User: The target is the anti-adapter protein IraP from Enterobacterales: MLKPSVEASTEEKQLYGIKKAVIGLIEFVTTSLEQLGVDKLNEIVDPSLDELEVIIIELDKEASNYDDLNLRQALLLSRILISDIRQKNPEICAEGSRMLRRAQIL

The starting binder is a nanobody, numbered sequentially along its chain: QVQLVESGGGLVQAGDSLRLSCAASGRTSLIGEMGWFRQAPGKERERVASIESIGGSTDYADSVKGRFTISRDNAKRTLYLQMNTLKPEDTAVYYCAAETYIFQDYWGQGTQVTVSS

Modelled complex:
């Protein structure tokens, strides 16, 4: 059995890649929300909210191959935040953003 | 699962401009980064430019900074490389590449760019 920190297996490397993608997505969304607000984020972001949701869904499908509850929760919270941004409710979005920034993905 | 098809290569004169296109199809949502690489005869393949899917961060080789611009059109799922002020040393086969968040790599077949003096 290989030590986890010495040489990562293909499965461990792929899980790490998924985690890094989710962290990057969270940083992009929460930073964009802070800088642009809900109105502008709905209109002028690349990737768009629709594209980000597809990415989240596809990442969640990949994550389902692993038993990592924190990752799955972060993906769920990310989808909820996207929905809250579409509804243009800044107080709920601020709470969702705070919860996501505290997610323990790694 | 991802197919990449380059176009736009050809023979041009030094100082000319040329735009390469790369059409992406298939399951593209997990692509985290796309880029252009080139390989001249007898040389190793080198990265020319790259762009991240989220945030759009770009990176360029020193030899092309200020002359080449990478961009993309999400609606068309197309990656571009605008090459201005072409030099004979830019002559190479140019490859479009994509890497997914789970480190799957996809490559196009390449398109020849030849810059004559």
């Amino acid at each position: 059995m290989l030590k986890p920190s010495v040489e990562a297996s293909t499965e461990e490397k792929q899980l790490y890649g998924i985690k890094k993608a989710v962290i990057g997505l969270i940083e992009f969304v929460t930073t964009s929300l802070e800088q642009l607000g809900v109105d502008k984020l709905n209109e002028i972001v690349d990737p768009s909210l629709d594209e980000l949701e597809v990415i989240i869904i596809e990442l969640d499908k990949e994550a389902s191959n692993y038993d990592d509850l924190n990752l799955r929760q972060a993906l769920l919270l990310s989808r909820i935040l996207i929905s809250d941004i579409r509804q243009k409710n800044p107080e709920i979005c601020a709470e969702g953003s705070r919860m996501l920034r505290r997610a323990q993905i790694l | 699962q991802v197919q990449l098809v380059e176009s736009g290569g050809g023979l041009v004169q030094a100082g000319d401009s040329l735009r390469l296109s790369c059409a992406a199809s298939g399951r593209t949502s997990l692509i985290g980064e796309m880029g252009w690489f080139r390989q001249a005869p007898g040389k190793e393949r080198e990265r020319v430019a790259s762009i991240e899917s989220i945030g759009g961060s770009t990176d360029y080789a020193d030899s092309v900074k200020g002359r080449f611009t990478i961009s993309r059109d999400n609606a068309k799922r197309t990656l571009y490389l605008q090459m201005n002020t072409l030099k004979p040393e830019d002559t190479a086969v140019y490859y479009c590449a994509a890497e997914t968040y789970i480190f799957q790599d996809y490559w196009g077949q390449g398109t020849q760019v030849t810059v004559s003096s």

Where do they meet?

Reply: The site is mostly helical, with a nonpolar patch including I18, A21, L25, F28, I55 and L59 alongside the acidic E58 and E62. The binder reaches it with R27 and L30 in CDR1, I54 in CDR2, and Y101, I102 and F103 in CDR3, while framework N74 hydrogen-bonds to the target's D46. All structures and binding effects here are computed, not measured. Each mutant is compared with the reference, the best design so far.

User: The binder's L30 rests against the target's E58, L59 and E62, and its S53 grazes P47. What do L30->V and S53->G together do to predicted binding?

Reply: They weaken it greatly, and the mutant has no reliable placement on the target. Valine may be too short to reach L59, or glycine may loosen CDR2, but the two effects cannot be separated.

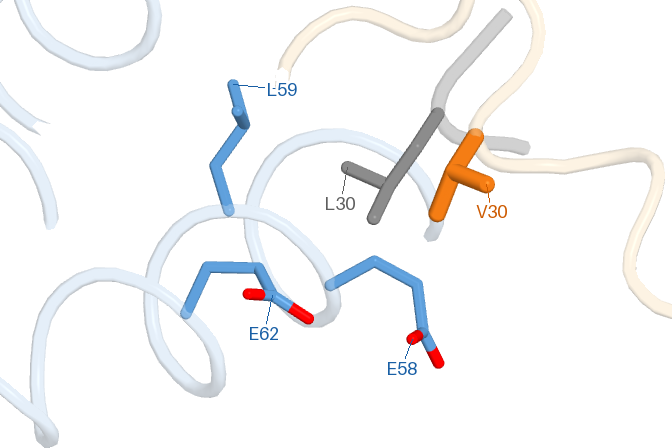
L30->V near the target's E58, L59 and E62, with the mutant laid onto the earlier pose; close-ups show the old side chain in gray, the new in orange and target residues in blue. Only one of the repeated predictions is pictured each time, with dashes for its possible hydrogen bonds; the discussion ignores those that don't recur across predictions.

User: The binder's S29 only brushes the target's V54, I55 and E58. Does S29->L leave predicted binding intact?

Reply: No, it impairs it severely. No dependable pose emerges, perhaps because leucine is too bulky for the space against this helix.

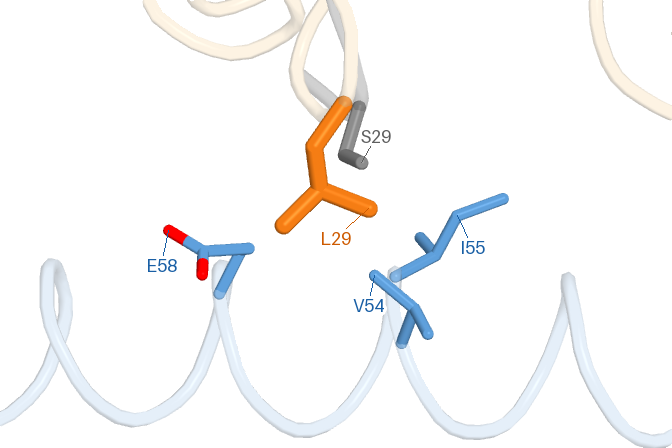
S29->L beside the target's V54, I55 and E58, with the mutant laid onto the earlier pose.

User: At that same lightly touching serine, is S29->A predicted to improve on the reference?

Reply: Yes, it is an improvement. A29 settles against the target's E58. Alanine stays small while shedding the hydroxyl, which probably suits a tight spot where a polar group has little to gain. This mutant becomes the reference.

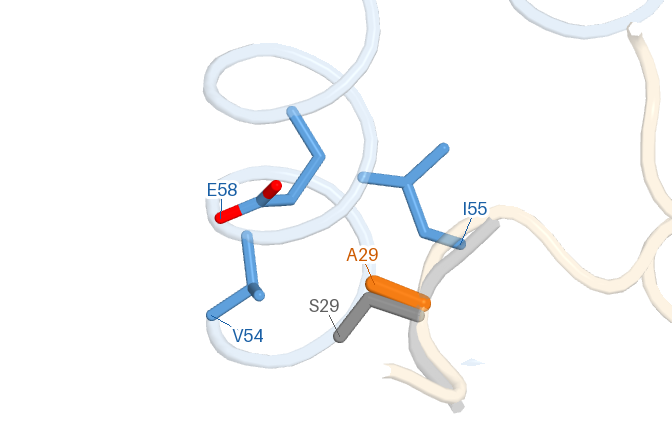
S29->A beside the target's V54, I55 and E58.

User: The binder's F103 lies against the target's K13 and G17. Does F103->Y sacrifice predicted binding strength?

Reply: No, predicted strength improves. Y103 keeps both contacts, and the binder's A29 now also meets I55. The ring probably still covers the surface left open by glycine's lack of a side chain, though the contacts show no specific role for the hydroxyl. Y103 is carried forward.

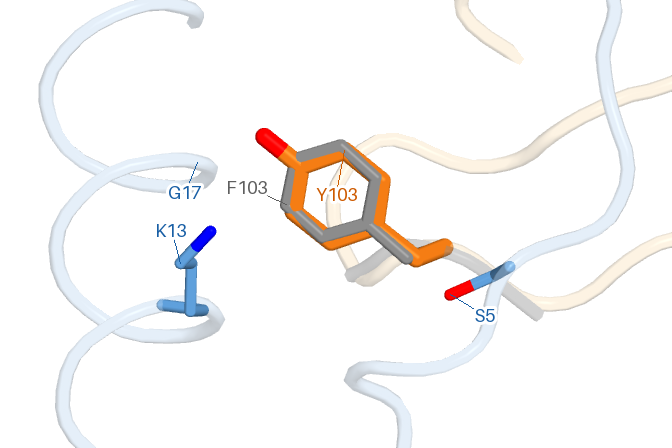
F103->Y with the target's S5, K13 and G17.

User: Back to the binder's L30, against E58, L59 and E62. Is predicted binding gained or reduced with L30->K?

Reply: Sharply reduced, and the complex is no longer modelled with confidence. Despite the two nearby glutamates, a positive charge cannot stand in for leucine, which suggests that nonpolar contact with L59 matters more. The reference keeps L30.

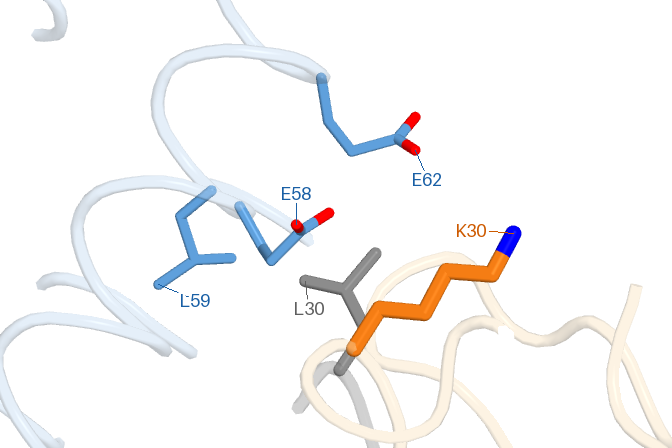
L30->K with the target's E58, L59 and E62.

User: The binder's I54 sits against the target's L25 and F28, and Y103 against K13 and G17. Tell me what I54->S with Y103->D does to predicted affinity.

Reply: The pair lowers it drastically, leaving no trustworthy pose. Both edits replace a substantial packing surface with a small polar group, so either or both could be responsible.

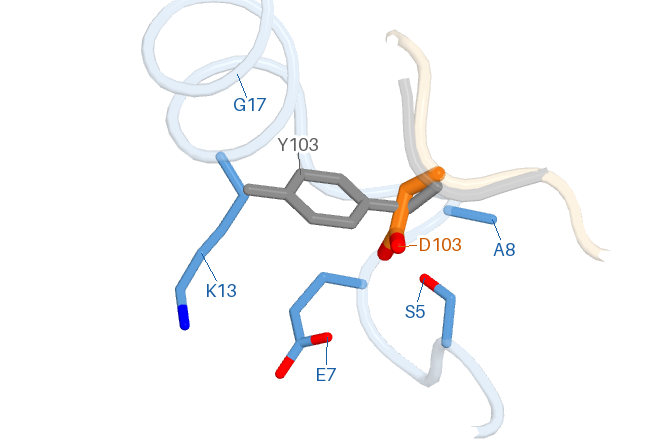
Y103->D near the target's S5, E7, A8, K13 and G17, with the mutant laid onto the earlier pose.

User: The binder's S53 grazes P47, and its I102 contacts the target's Q14 and I18. What do S53->I and I102->L do to predicted binding?

Reply: They strengthen it. I53 still only skims P47, while L102 keeps Q14 and I18 and also reaches E62. The backbone of the binder's A75 gains a hydrogen bond to E51. Leucine branches farther from the backbone and may fit better, but neither edit can take sole credit. Both join the reference.

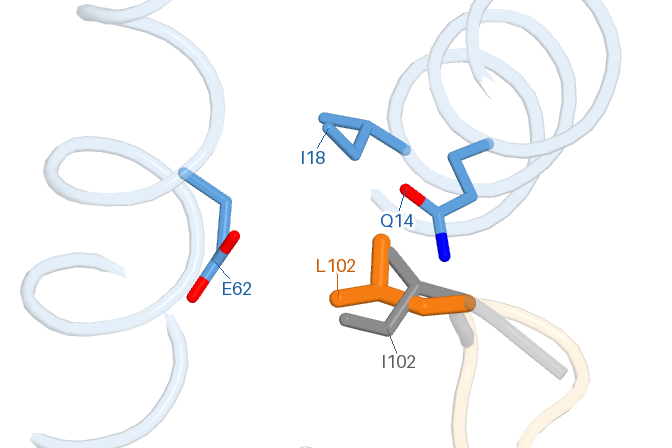
I102->L with the target's Q14, I18 and E62.

User: With L102 now touching Q14, I18 and E62, does L102->F leave predicted binding intact?

Reply: No, it impairs it badly. F102 touches the same target residues, so the contacts do not explain the loss. A broad, rigid ring may simply fit less comfortably than leucine, which stays.

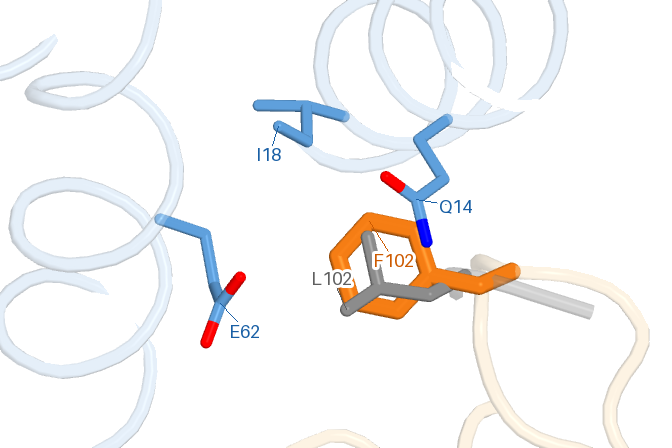
L102->F with the target's Q14, I18 and E62.

User: The binder's R27 forms salt bridges with the target's E58 and E62. Is R27->W predicted to be an improvement on the reference?

Reply: No, the two are roughly equal. W27 makes no lasting target contact. Elsewhere, the binder's A29 picks up V54, its I54 picks up I55, N74 switches its hydrogen bond from D46 to E51, and A75 loses its bond to E51. These shifts may compensate, or the salt bridges may be worth little. R27 stays.

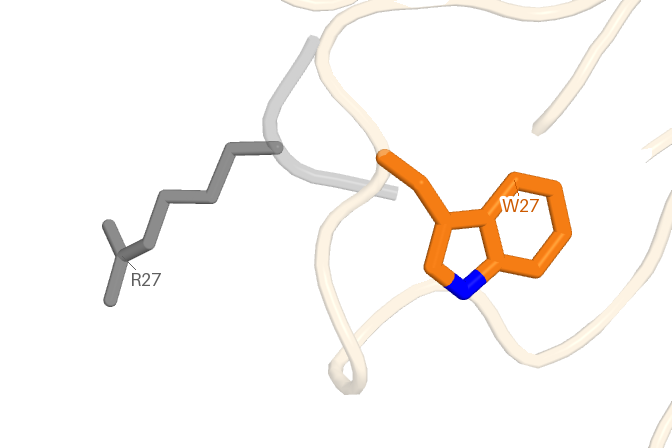
R27->W, with the old binder laid onto the new pose and no target residue close enough to draw.

User: Does I54->T, at the binder's contact with L25 and F28, sacrifice predicted binding strength?

Reply: Yes, a great deal of it, and the binder has no convincing placement. Threonine keeps isoleucine's branching but is shorter and polar, so this patch probably needs a larger, fully nonpolar partner. That also fits the earlier mutant containing serine here.

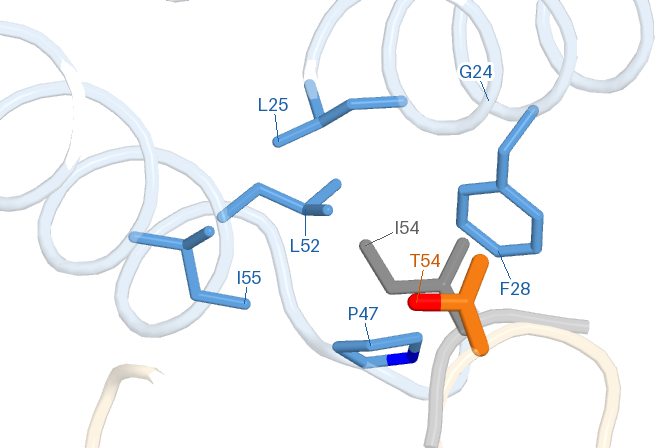
I54->T with the target's G24, L25, F28, P47, L52 and I55.

User: R27->K keeps a positive charge where arginine pairs with E58 and E62. Is predicted binding gained or reduced?

Reply: Neither; it is about unchanged. K27 holds no steady contact despite its charge, and the binder's I54 adds a contact with I55. The salt bridges again seem dispensable, and the reference stands.

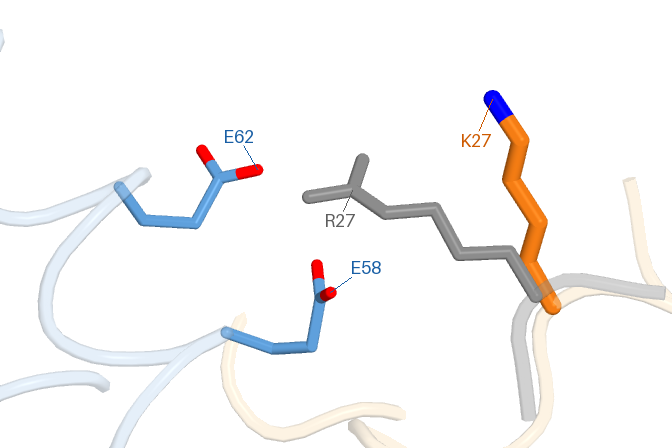
R27->K with the target's E58 and E62.

User: The binder's A29 touches I55 and E58, and L30 touches E58, L59 and E62. Tell me what A29->M with L30->R does to predicted affinity.

Reply: It lowers it steeply, with no reliable pose. Methionine may crowd the helix, as leucine seems to at 29, and arginine may share lysine's problem at 30. This mutant cannot tell the two apart.

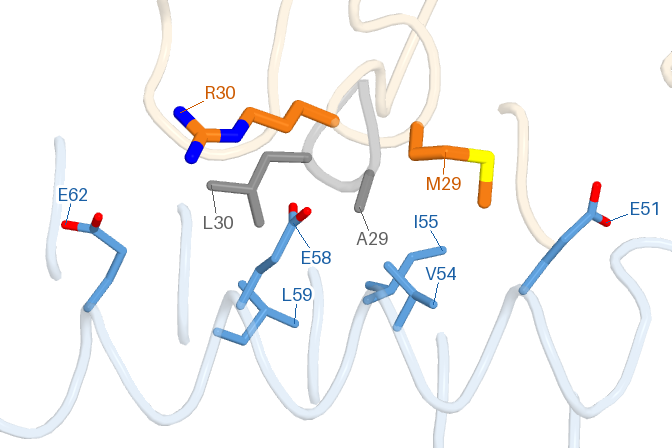
A29->M and L30->R with the target's E51, V54, I55, E58, L59 and E62.

User: What does R27->H, replacing the partner of E58 and E62, do to predicted binding?

Reply: Nothing notable; it holds steady. The shorter, mostly neutral H27 has no persistent target contact. Exposed salt bridges often contribute little because water competes for the charges, which may apply here. The reference is unchanged.

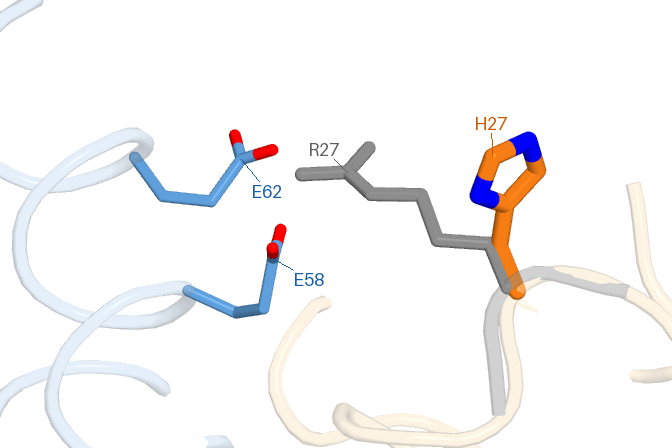
R27->H with the target's E58 and E62.

User: R27->P removes that same link to E58 and E62 and restricts the backbone. Does it leave predicted binding intact?

Reply: Yes, essentially untouched. P27 does not engage the target, so this position apparently tolerates even a constrained backbone. With nothing gained, R27 remains.

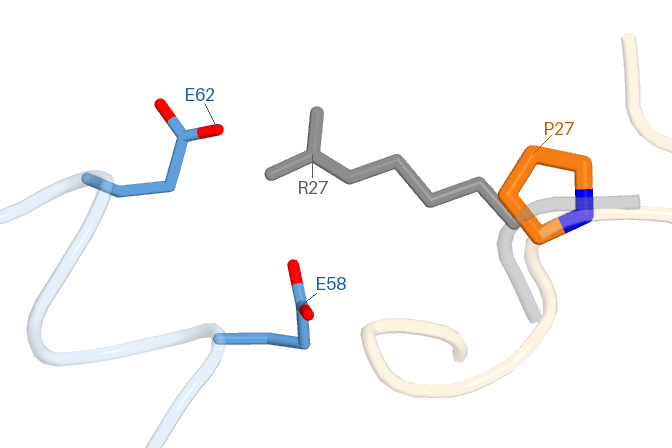
R27->P with the target's E58 and E62.

User: The binder's Y101 lies against the target's A21 and L59, and Y103 against K13 and G17. Is Y101->F with Y103->G predicted to improve on the reference?

Reply: No, it is a step backward. F101 keeps both contacts, whereas G103 loses touch with the target. The missing ring at 103 is the likelier cause, although a cost from removing the hydroxyl at 101 cannot be excluded.

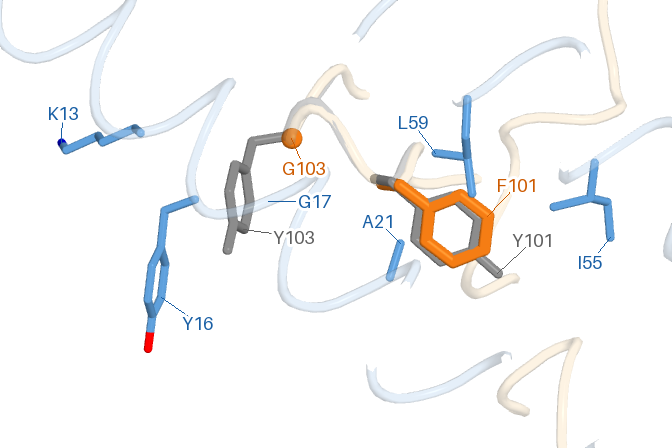
Y101->F and Y103->G with the target's K13, Y16, G17, A21, I55 and L59.

User: Now Y101->F, at A21 and L59, comes with I54->Q, at L25 and F28. Does the pair sacrifice predicted binding strength?

Reply: Yes, heavily, and the pose becomes uncertain. A polar glutamine facing L25 and F28 is the main suspect, given the threonine result, but neither edit is isolated here.

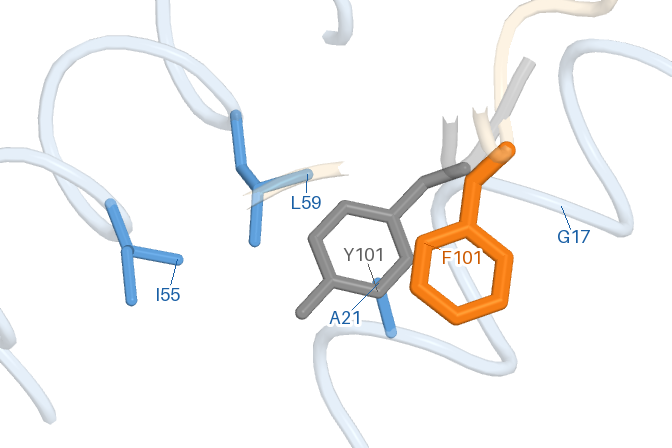
Y101->F with the target's G17, A21, I55 and L59.

User: The binder's E99 has no steady target contact, while L102 meets Q14, I18 and E62. Is predicted binding gained or reduced with E99->K and L102->D?

Reply: Greatly reduced. The pose shifts, K99 still makes no stable contact, and D102 only brushes K13, Q14 and G17. The binder's Y101 gains G17 and K20, but R27 loses its salt bridge to E58, and L30 loses E58 and L59. An acid probably sits poorly between the nonpolar I18 and the negative E62, though the charge reversal at 99 may contribute.

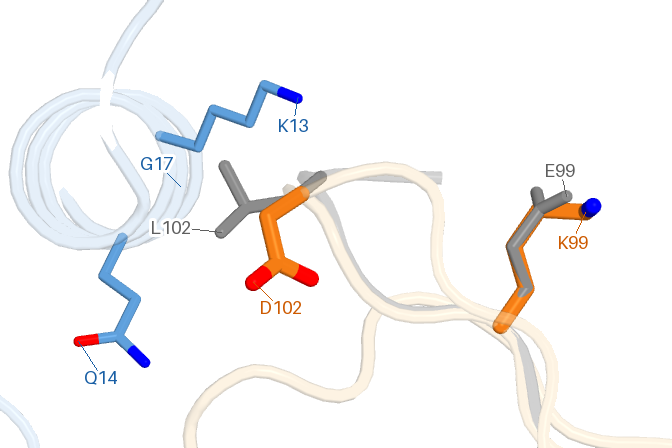
L102->D and E99->K with the target's K13, Q14 and G17, the old binder laid onto the new pose.

User: Which design comes out best overall?

Reply: The reference carrying S29->A, S53->I, I102->L and F103->Y. It has a confidently modelled interface and is predicted to bind far better than the start.

Its sequence is: QVQLVESGGGLVQAGDSLRLSCAASGRTALIGEMGWFRQAPGKERERVASIEIIGGSTDYADSVKGRFTISRDNAKRTLYLQMNTLKPEDTAVYYCAAETYLYQDYWGQGTQVTVSS

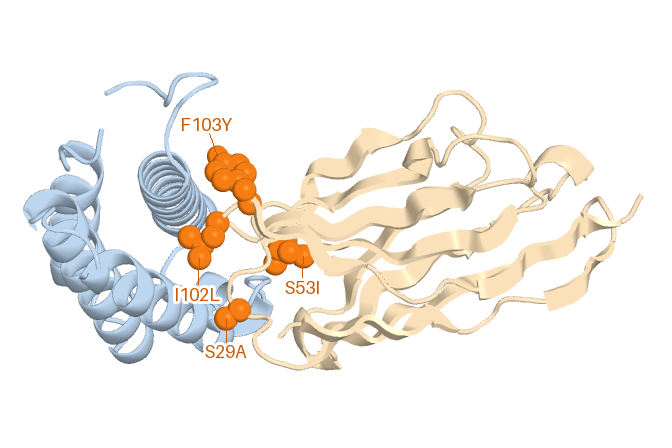
The whole final complex, with the target in pale blue, the binder in pale orange and the side chains that differ from the start as orange spheres.

User: What does this target want from a binder?

Reply: The predictions favor closely fitted, largely nonpolar side chains against its helices. In the binder, that means leucine at 30 against L59 and the neighboring glutamates, isoleucine at 54 against L25 and F28, and a small alanine at 29 against I55 and E58. In CDR3, they favor leucine at 102 against Q14, I18 and E62, and an aromatic ring, preferably tyrosine, at 103 over K13 and G17. Y101 covers A21 and L59, but is never changed alone, and the benefit of L102 is not separated from that of I53.

They argue against bulk at 29, a positive charge at 30, polar residues at 54, phenylalanine or probably an acid at 102, and probably losing the ring at 103. Position 27 accepts every replacement tried, so fitting the nonpolar patch appears to matter more than pairing charges with E58 and E62.